Substitutions in an antibody Fv against a family 2 glycosyltransferase

The binder covers a patch of helix, strand and loop where charged side chains lie beside a small hydrophobic area. The target is a glycosyltransferase family 2 protein from Gammaproteobacteria, possibly a single domain of it. All structures and binding changes here come from computer prediction, with nothing measured in the lab.

Target sequence: MRCALVIPTRNAGAHLDRLLPALAAQRRQPDSILVVDSRSSDDTVERFRAFGARVEVIEPASFNHGGTRRWASQQVEADALVYLS

Starting Fv: VH: DVQLQESGPSLVKPSQTLSLTCSVTGDSKGSGLWSWIRKFPGNRLEYMGYVQELGGTNYNPSLKSRISITRDTSKNQYYLDLNSVTTEDTATYYCANGPDKYWGQGTLVTVSA VL: DIVLTQSPATLSVTPGNSVSLSCRASQSVSYDLHWYQQKSHESPRLLIKAADILESGIPSRFSGSGSGTDFTLSINSVETEDFGMYFCQQWYGNIPTFGGGTKLEIK

A model of the two together, with the target as the first chain:
């Protein structure tokens, strides 16, 4: 079973200091990580990319919880999707 | 700040393997994305590939069968191996980190018989 | 492969004048377009990330704009230290690609 983790984000720098080590410490890693970024101006995108995530940057005005999640599900090949918010 | 320095041979013969080392000093940020980029004569830049924090690699498809990027976190070094070189691989080779905020000075490698 | 086409190939300018450099992508790269400067005998230096975000330590006379396929680097009131090569780079794909560069030279 392939599992994809989908993370919507904007300017999450301080949160990443805790999140990324926690993801790295998981016994079972997701098979892929898709980050949907609403135009971060800090190092959020760079840090997710260095971790191993695919990053898609979107215009903040186009963010829509339902629509963005549906779009993200179409961007990955996975048997299960986990959405982190 | 992070400081990067490329080292290795300046001359390699065709069909041999080009092996370069990037040594990292300064602030010990042993995390991030580690890249190799080359600049050909005529100012064309080519992104060769990178290794990510957890060891995942991504290689330029044009080099995929010839390239290997590895690292030794205990030595703060990462490495480029490019197999079966030709004169077309003559370039200035850069390592970069952060991603691509910190660059080494570059090292010219000439491939010649 | 995402091809980035930079124009013009060479741009001659008198210091004090303003210029714009173009980068066009063969397909949409969203906002994942970055600008680098490379002066003679130096390593590339990141100027603008993500189309329009000025990197720390870069003079405010530099700015970026655009999204999708058409991007512009603008230099307001060019200074003598600005002459050199300028490259755009995309990271929308798994492997970044660079444009062919624009040489900014004194008129």
């Amino acid at each position: 079973m392939r599992c994809a983790l989908v993370i919507p984000t904007r300017n999450a720098g301080a949160h990443l200091d805790r999140l990324l080590p926690a993801l790295a410490a998981q016994r079972r890693q997701p098979d892929s990580i898709l980050v949907v970024d609403s135009r971060s101006s800090d190092d959020t995108v760079e840090r997710f990319r260095a971790f191993g995530a695919r990053v898609e940057v979107i215009e903040p005005a186009s963010f829509n919880h339902g629509g963005t999640r549906r779009w993200a599900s179409q961007q990955v090949e996975a048997d299960a999707l986990v959405y982190l918010s | 700040d992070v400081q990067l320095q490329e080292s290795g041979p300046s001359l390699v013969k065709p069909s041999q393997t080009l092996s370069l080392t990037c040594s990292v000093t300064g602030d010990s940020k042993g995390s991030g994305l580690w890249s190799w980029i080359r600049k050909f004569p005529g100012n064309r830049l080519e992104y060769m590939g990178y290794v990510q924090e957890l060891g995942g690699t991504n290689y330029n498809p044009s080099l995929k069968s010839r390239i290997s990027i590895t690292r030794d976190t205990s030595k703060n070094q990462y490495y480029l191996d490019l197999n079966s070189v030709t004169t077309e691989d003559t370039a200035t080779y850069y390592c970069a980190n952060g991603p691509d905020k910190y660059w080494g000075q570059g090292t010219l490698v000439t491939v010649s018989a | 492969d995402i091809v980035l086409t930079q124009s013009p190939a060479t741009l001659s300018v008198t210091p004090g004048n303003s210029v714009s450099l173009s980068c066009r992508a063969s397909q949409s790269v969203s906002y994942d377009l970055h600008w680098y400067q490379q002066k003679s005998h130096e390593s590339p230096r990141l100027l603008i990330k993500a189309a329009d975000i000025l990197e720390s330590g870069i003079p405010s006379r530099f700015s970026g704009s655009g999204s999708g396929t058409d991007f512009t680097l603008s230099i307001n009131s060019v200074e003598t230290e600005d002459f050199g090569m300028y490259f755009c780079q995309q990271w929308y794909g798994n492997i970044p690609t660079f444009g062919g560069g624009t040489k900014l030279e004194i008129k």

H: and L: mark the binder's heavy and light chains, and target residues have no prefix. Numbering runs sequentially along each chain. Each mutant is built on and compared with the template, the best design so far.

Q: What happens with H:Leu33 to Thr and H:Glu53 to Asp?

A: Predicted affinity falls sharply. In the template, H:Leu33 rests against Arg49 and Ala50, while H:Glu53 touches Ala50 and shares a backbone hydrogen bond with it. The mutant cannot be placed reliably, so lost packing from the smaller side chains is only a possible cause.

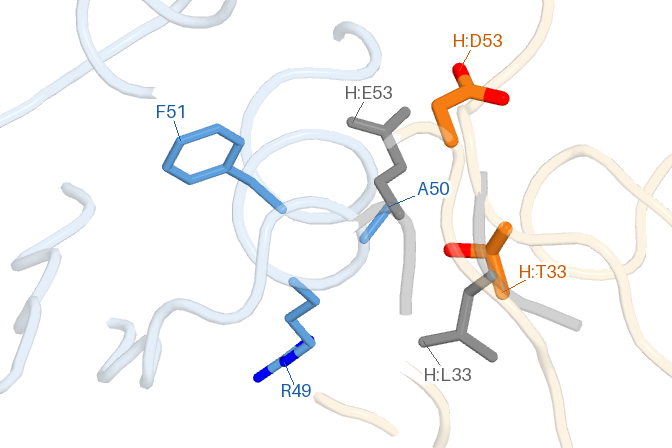
H:Leu33 to Thr and H:Glu53 to Asp near Arg49, Ala50 and Phe51, with old side chains gray, new ones orange and target residues blue. Throughout, dashed lines are the polar contacts of just the one model drawn; the text follows the consensus of the predictions, so the two can differ.

Q: What about H:Gln52 to Asp with L:Trp91 to Arg?

A: This is a large predicted loss. H:Gln52 originally hydrogen-bonds to the Arg49 backbone, and L:Trp91 lies against that residue. No dependable complex emerges, but replacing an aromatic ring with a positive charge beside Arg49 could cause repulsion.

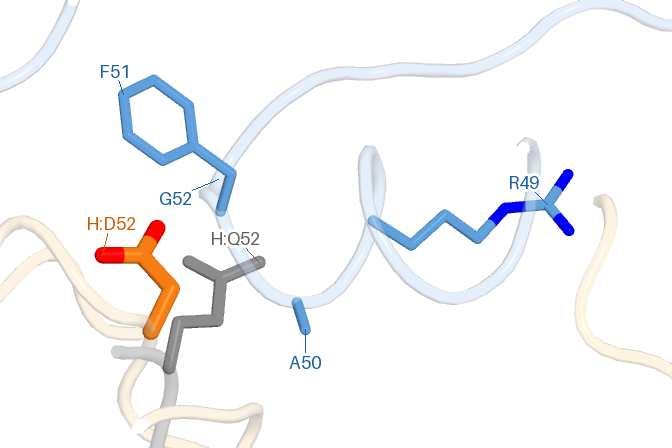
H:Gln52 to Asp beside Arg49, Ala50 and Gly52.

Q: How does L:Tyr31 to Phe fare?

A: It is predicted to be harmless, though it is not kept. The ring still meets Arg39, Val57 and Glu59, suggesting that the hydroxyl's lost hydrogen bond to Glu59 contributes little.

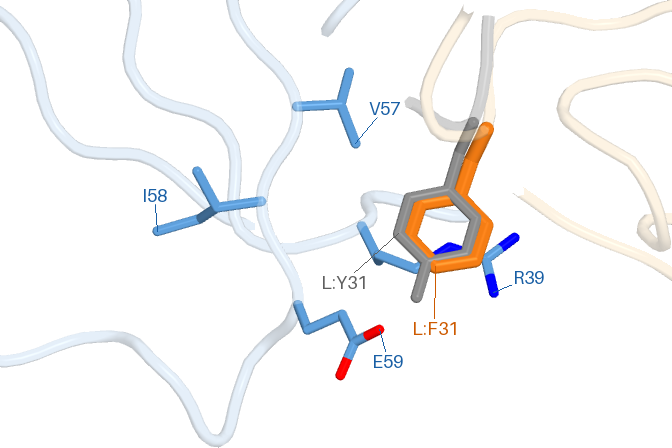
L:Tyr31 to Phe among Arg39, Val57 and Glu59.

Q: What follows from H:Leu54 to Ile and L:Asp52 to Glu?

A: Computed binding goes down. H:Ile54 stays against Phe51 and adds a backbone hydrogen bond, and L:Glu52 retains the Arg39 salt bridge. Elsewhere L:Tyr92 loses its hydrogen bond to Glu56, but the contacts offer no clear explanation.

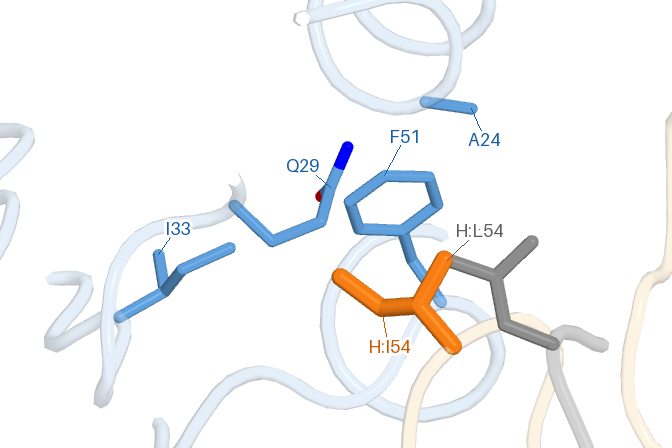
H:Leu54 to Ile near Ala24 and Phe51.

Q: What do H:Lys29 to Val and H:Pro99 to Gly do?

A: They are predicted to strengthen binding, and both enter the template. Neither residue at H:29 touches the target steadily, and H:Gly99 only grazes Glu46, where proline was packed. The contacts do not explain the gain, which might reflect altered loop shape.

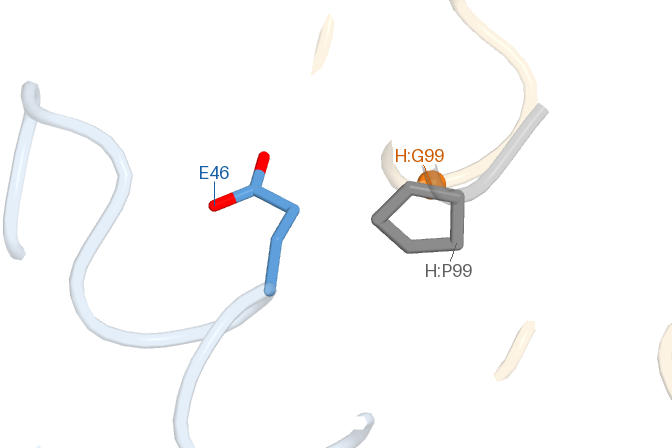
H:Pro99 to Gly beside Glu46.

Q: How about H:Gly32 to Val with L:Trp91 to His?

A: Predicted affinity falls. H:32 merely brushes Ala50 either way. L:His91 stays against Arg49 and hydrogen-bonds to it through its own backbone, but the smaller ring may cover the arginine less well than tryptophan does.

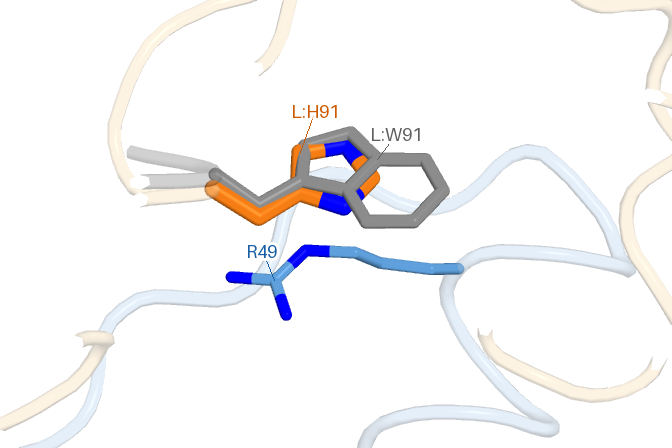
L:Trp91 to His beside Arg49.

Q: What comes of H:Leu54 to Arg and L:Asp32 to Gly?

A: The pair is predicted to be harmful. H:Arg54 keeps the Phe51 contact and adds hydrogen bonds to Gln29 and the Phe51 backbone. However, L:Gly32 gives up the salt bridge to Arg49, which plausibly outweighs those additions.

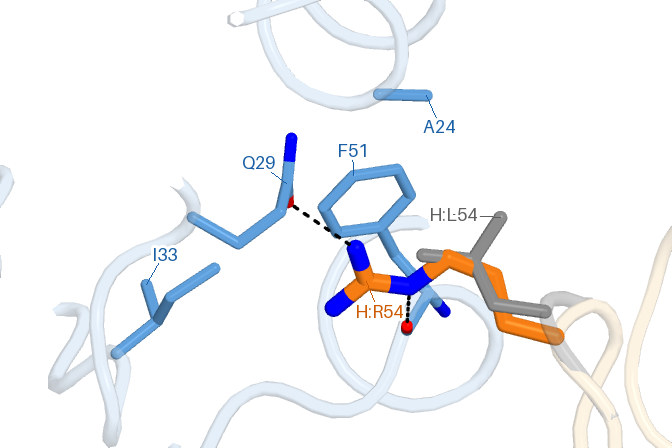
H:Leu54 to Arg near Gln29 and Phe51.

Q: What is the effect of L:Tyr31 to Arg and L:Tyr92 to Arg?

A: Computed binding is about level, and the template stands. Hydrogen bonds to Glu59 and Glu56, respectively, become salt bridges. Any benefit may be offset because L:Arg31 sits near the positive Arg39 and leaves Val57, while L:Ala50 loses its hydrogen bond to Arg39.

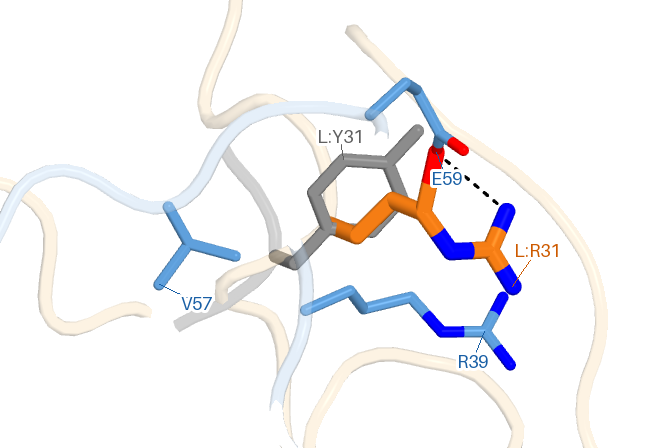
L:Tyr31 to Arg among Arg39, Val57 and Glu59.

Q: What does H:Glu53 to Ile do?

A: Predicted affinity hardly moves, so glutamate stays. Isoleucine preserves the backbone hydrogen bond with Ala50 and adds packing against Ala50 and Phe51. The acidic side chain therefore seems dispensable.

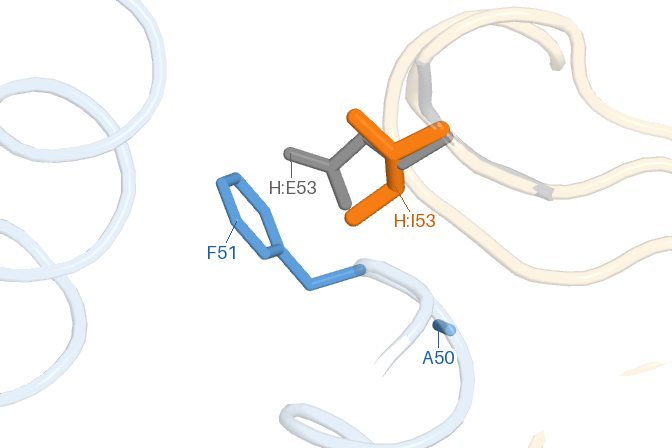
H:Glu53 to Ile beside Ala50 and Phe51.

Q: How do H:Gln52 to Tyr and H:Gly98 to Phe fare?

A: They are predicted to weaken binding. H:Tyr52 trades the hydrogen bond to the Arg49 backbone for contact with Gly52, and H:Phe98 newly reaches Asp43 and Arg47. Meanwhile L:Glu55 ends up near Glu46. The missing bond and the facing negative charges may both contribute.

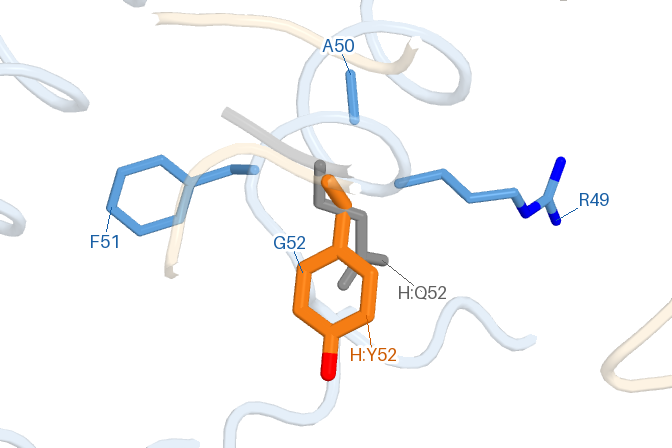
H:Gln52 to Tyr near Arg49 and Gly52.

Q: What about H:Leu33 to Glu with H:Glu53 to Leu?

A: Computed binding drops steeply, and no reliable bound arrangement is found. Since H:53 tolerates the similar isoleucine, suspicion falls on H:Glu33, which puts a charge where leucine lay against Arg49 and Ala50.

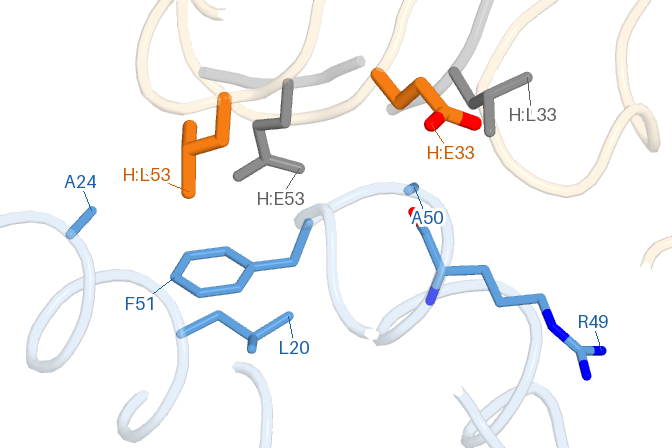
H:Leu33 to Glu and H:Glu53 to Leu near Arg49, Ala50 and Phe51.

Q: What happens with L:Tyr31 to Phe and L:Asp52 to Tyr?

A: The result is a predicted loss. L:Phe31 again sheds the Glu59 hydrogen bond, a change tolerated in the earlier template. The likelier cause is L:Tyr52, which touches Arg39 but cannot replace the salt bridge. The hydrogen bond from L:Ala50 to Arg39 also disappears.

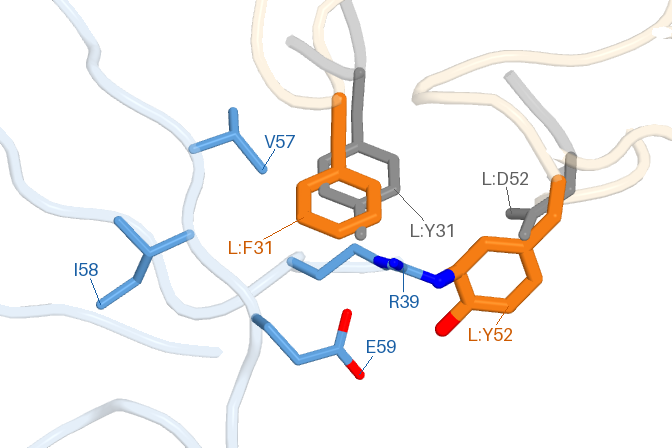
L:Tyr31 to Phe and L:Asp52 to Tyr around Arg39, Val57 and Glu59.

Q: What follows from L:Ser30 to Val and L:Tyr92 to Trp?

A: Predicted affinity declines. L:Val30 touches Ile58 in place of serine's hydrogen bond to the Val57 backbone, and L:Trp92 lies against Glu56 without tyrosine's hydrogen bond. Packing alone seems a poor substitute for hydroxyls along this strand.

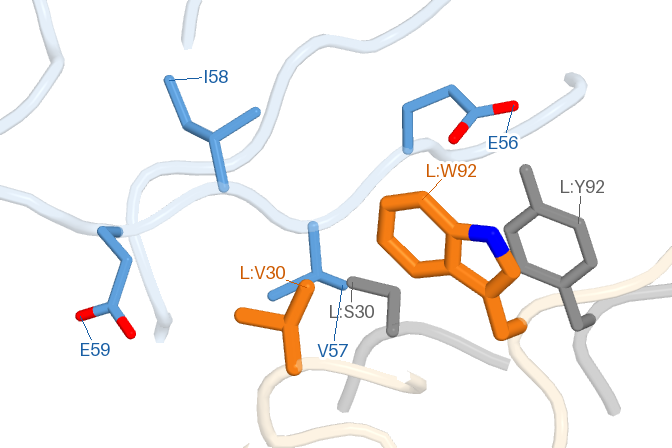
L:Ser30 to Val and L:Tyr92 to Trp along Glu56, Val57 and Ile58.

Q: What is the effect of L:Ala50 to Gln?

A: It is predicted to be helpful and joins the template. Both residues hydrogen-bond to Arg39 through their backbone, so although the gain belongs to this substitution, no new contact accounts for it.

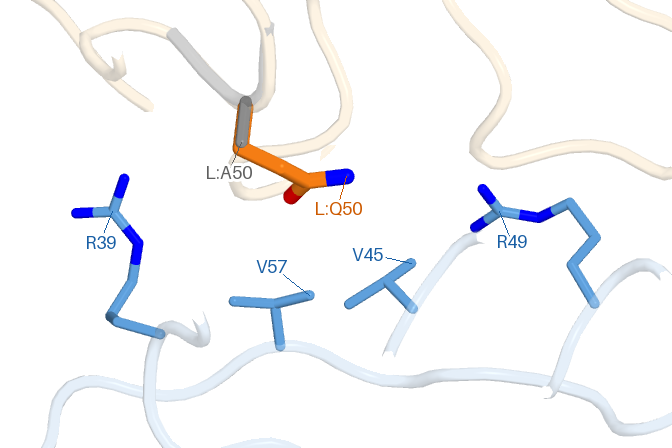
L:Ala50 to Gln near Arg39, Val45 and Arg49.

Q: How about H:Leu33 to Val with H:Leu54 to Val?

A: They are predicted to weaken binding greatly. H:Val33 keeps Ala50 but contacts Arg47 instead of Arg49, while H:Val54 keeps Phe51 and adds Ala24. Both remain hydrophobic, so leucine's length or shape probably matters at one or both sites.

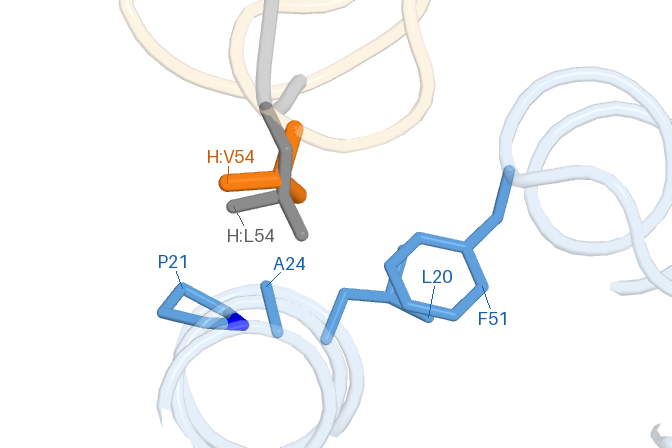
H:Leu54 to Val near Ala24 and Phe51, with the old binder overlaid on the new pose.

Q: What do L:Glu55 to Met and L:Asn94 to Asp do?

A: Computed binding goes up, and both are carried forward. Neither position has a lasting target contact before or after. Removing a negative charge in the vicinity of Glu46 might help, but the two effects cannot be separated.

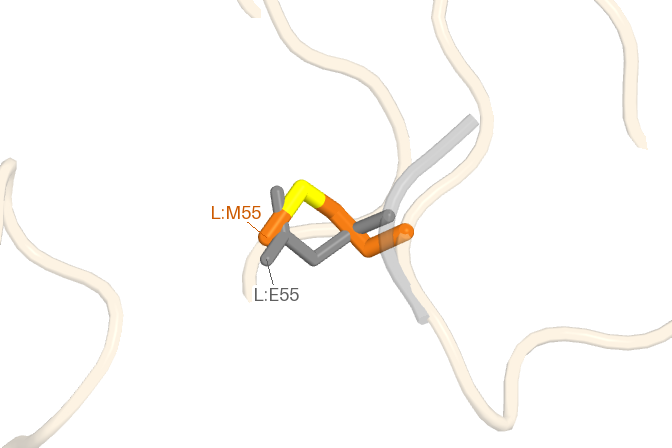
L:Glu55 to Met, with no target residue close enough to draw.

Q: What comes of H:Glu53 to Tyr and L:Gln50 to Asp?

A: There is a large predicted loss. Both keep their backbone hydrogen bonds, to Ala50 and Arg39 respectively, and H:Tyr53 adds contact with Phe51. L:Asp50 brings a negative charge close to Glu46, making repulsion a likely cause, though the bulky tyrosine may contribute.

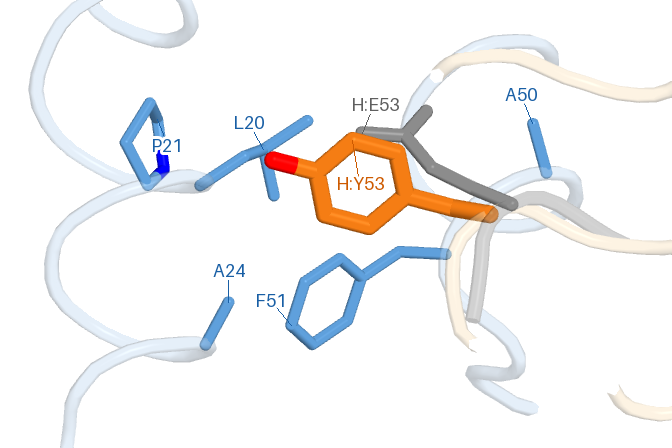
H:Glu53 to Tyr near Ala50 and Phe51.

The best design overall carries H:Lys29 to Val, H:Pro99 to Gly, L:Ala50 to Gln, L:Glu55 to Met and L:Asn94 to Asp. Its predicted binding is far better than that of the starting Fv, with moderate confidence in the modelled interface.

Final Fv: VH: DVQLQESGPSLVKPSQTLSLTCSVTGDSVGSGLWSWIRKFPGNRLEYMGYVQELGGTNYNPSLKSRISITRDTSKNQYYLDLNSVTTEDTATYYCANGGDKYWGQGTLVTVSA VL: DIVLTQSPATLSVTPGNSVSLSCRASQSVSYDLHWYQQKSHESPRLLIKQADILMSGIPSRFSGSGSGTDFTLSINSVETEDFGMYFCQQWYGDIPTFGGGTKLEIK

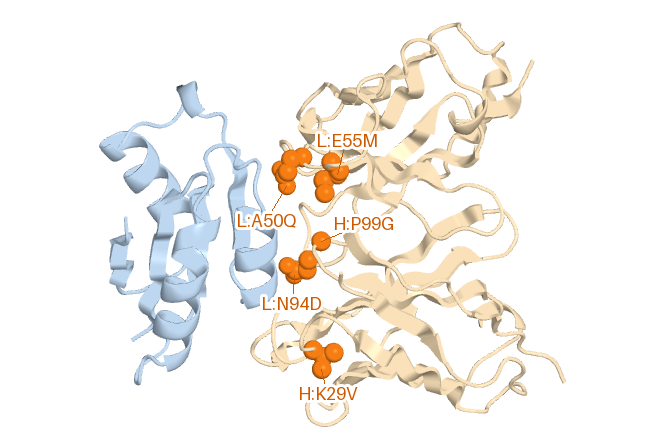
The final complex, with the target pale blue, the binder pale orange and substituted side chains as orange spheres.

Against this target, the predictions favor leucines at H:33 and H:54 to cover Arg49, Ala50 and Phe51. They also favor aspartates at L:32 and L:52 to pair with Arg49 and Arg39, tryptophan at L:91 against Arg49, and hydrogen-bonding side chains at H:52 and L:30. These preferences are inferred from paired substitutions. L:Lys49 bridges to Glu46 and L:Ile53 touches Ser41, but neither is tested.

There is some freedom at L:31, which accepts phenylalanine, and at H:53, which accepts isoleucine. The predicted gains come from glutamine at L:50 and from positions with little or no contact in the final complex. The predictions argue against shortening or charging H:Leu33, removing the salt bridges to the two arginines, and placing an acidic side chain near Glu46.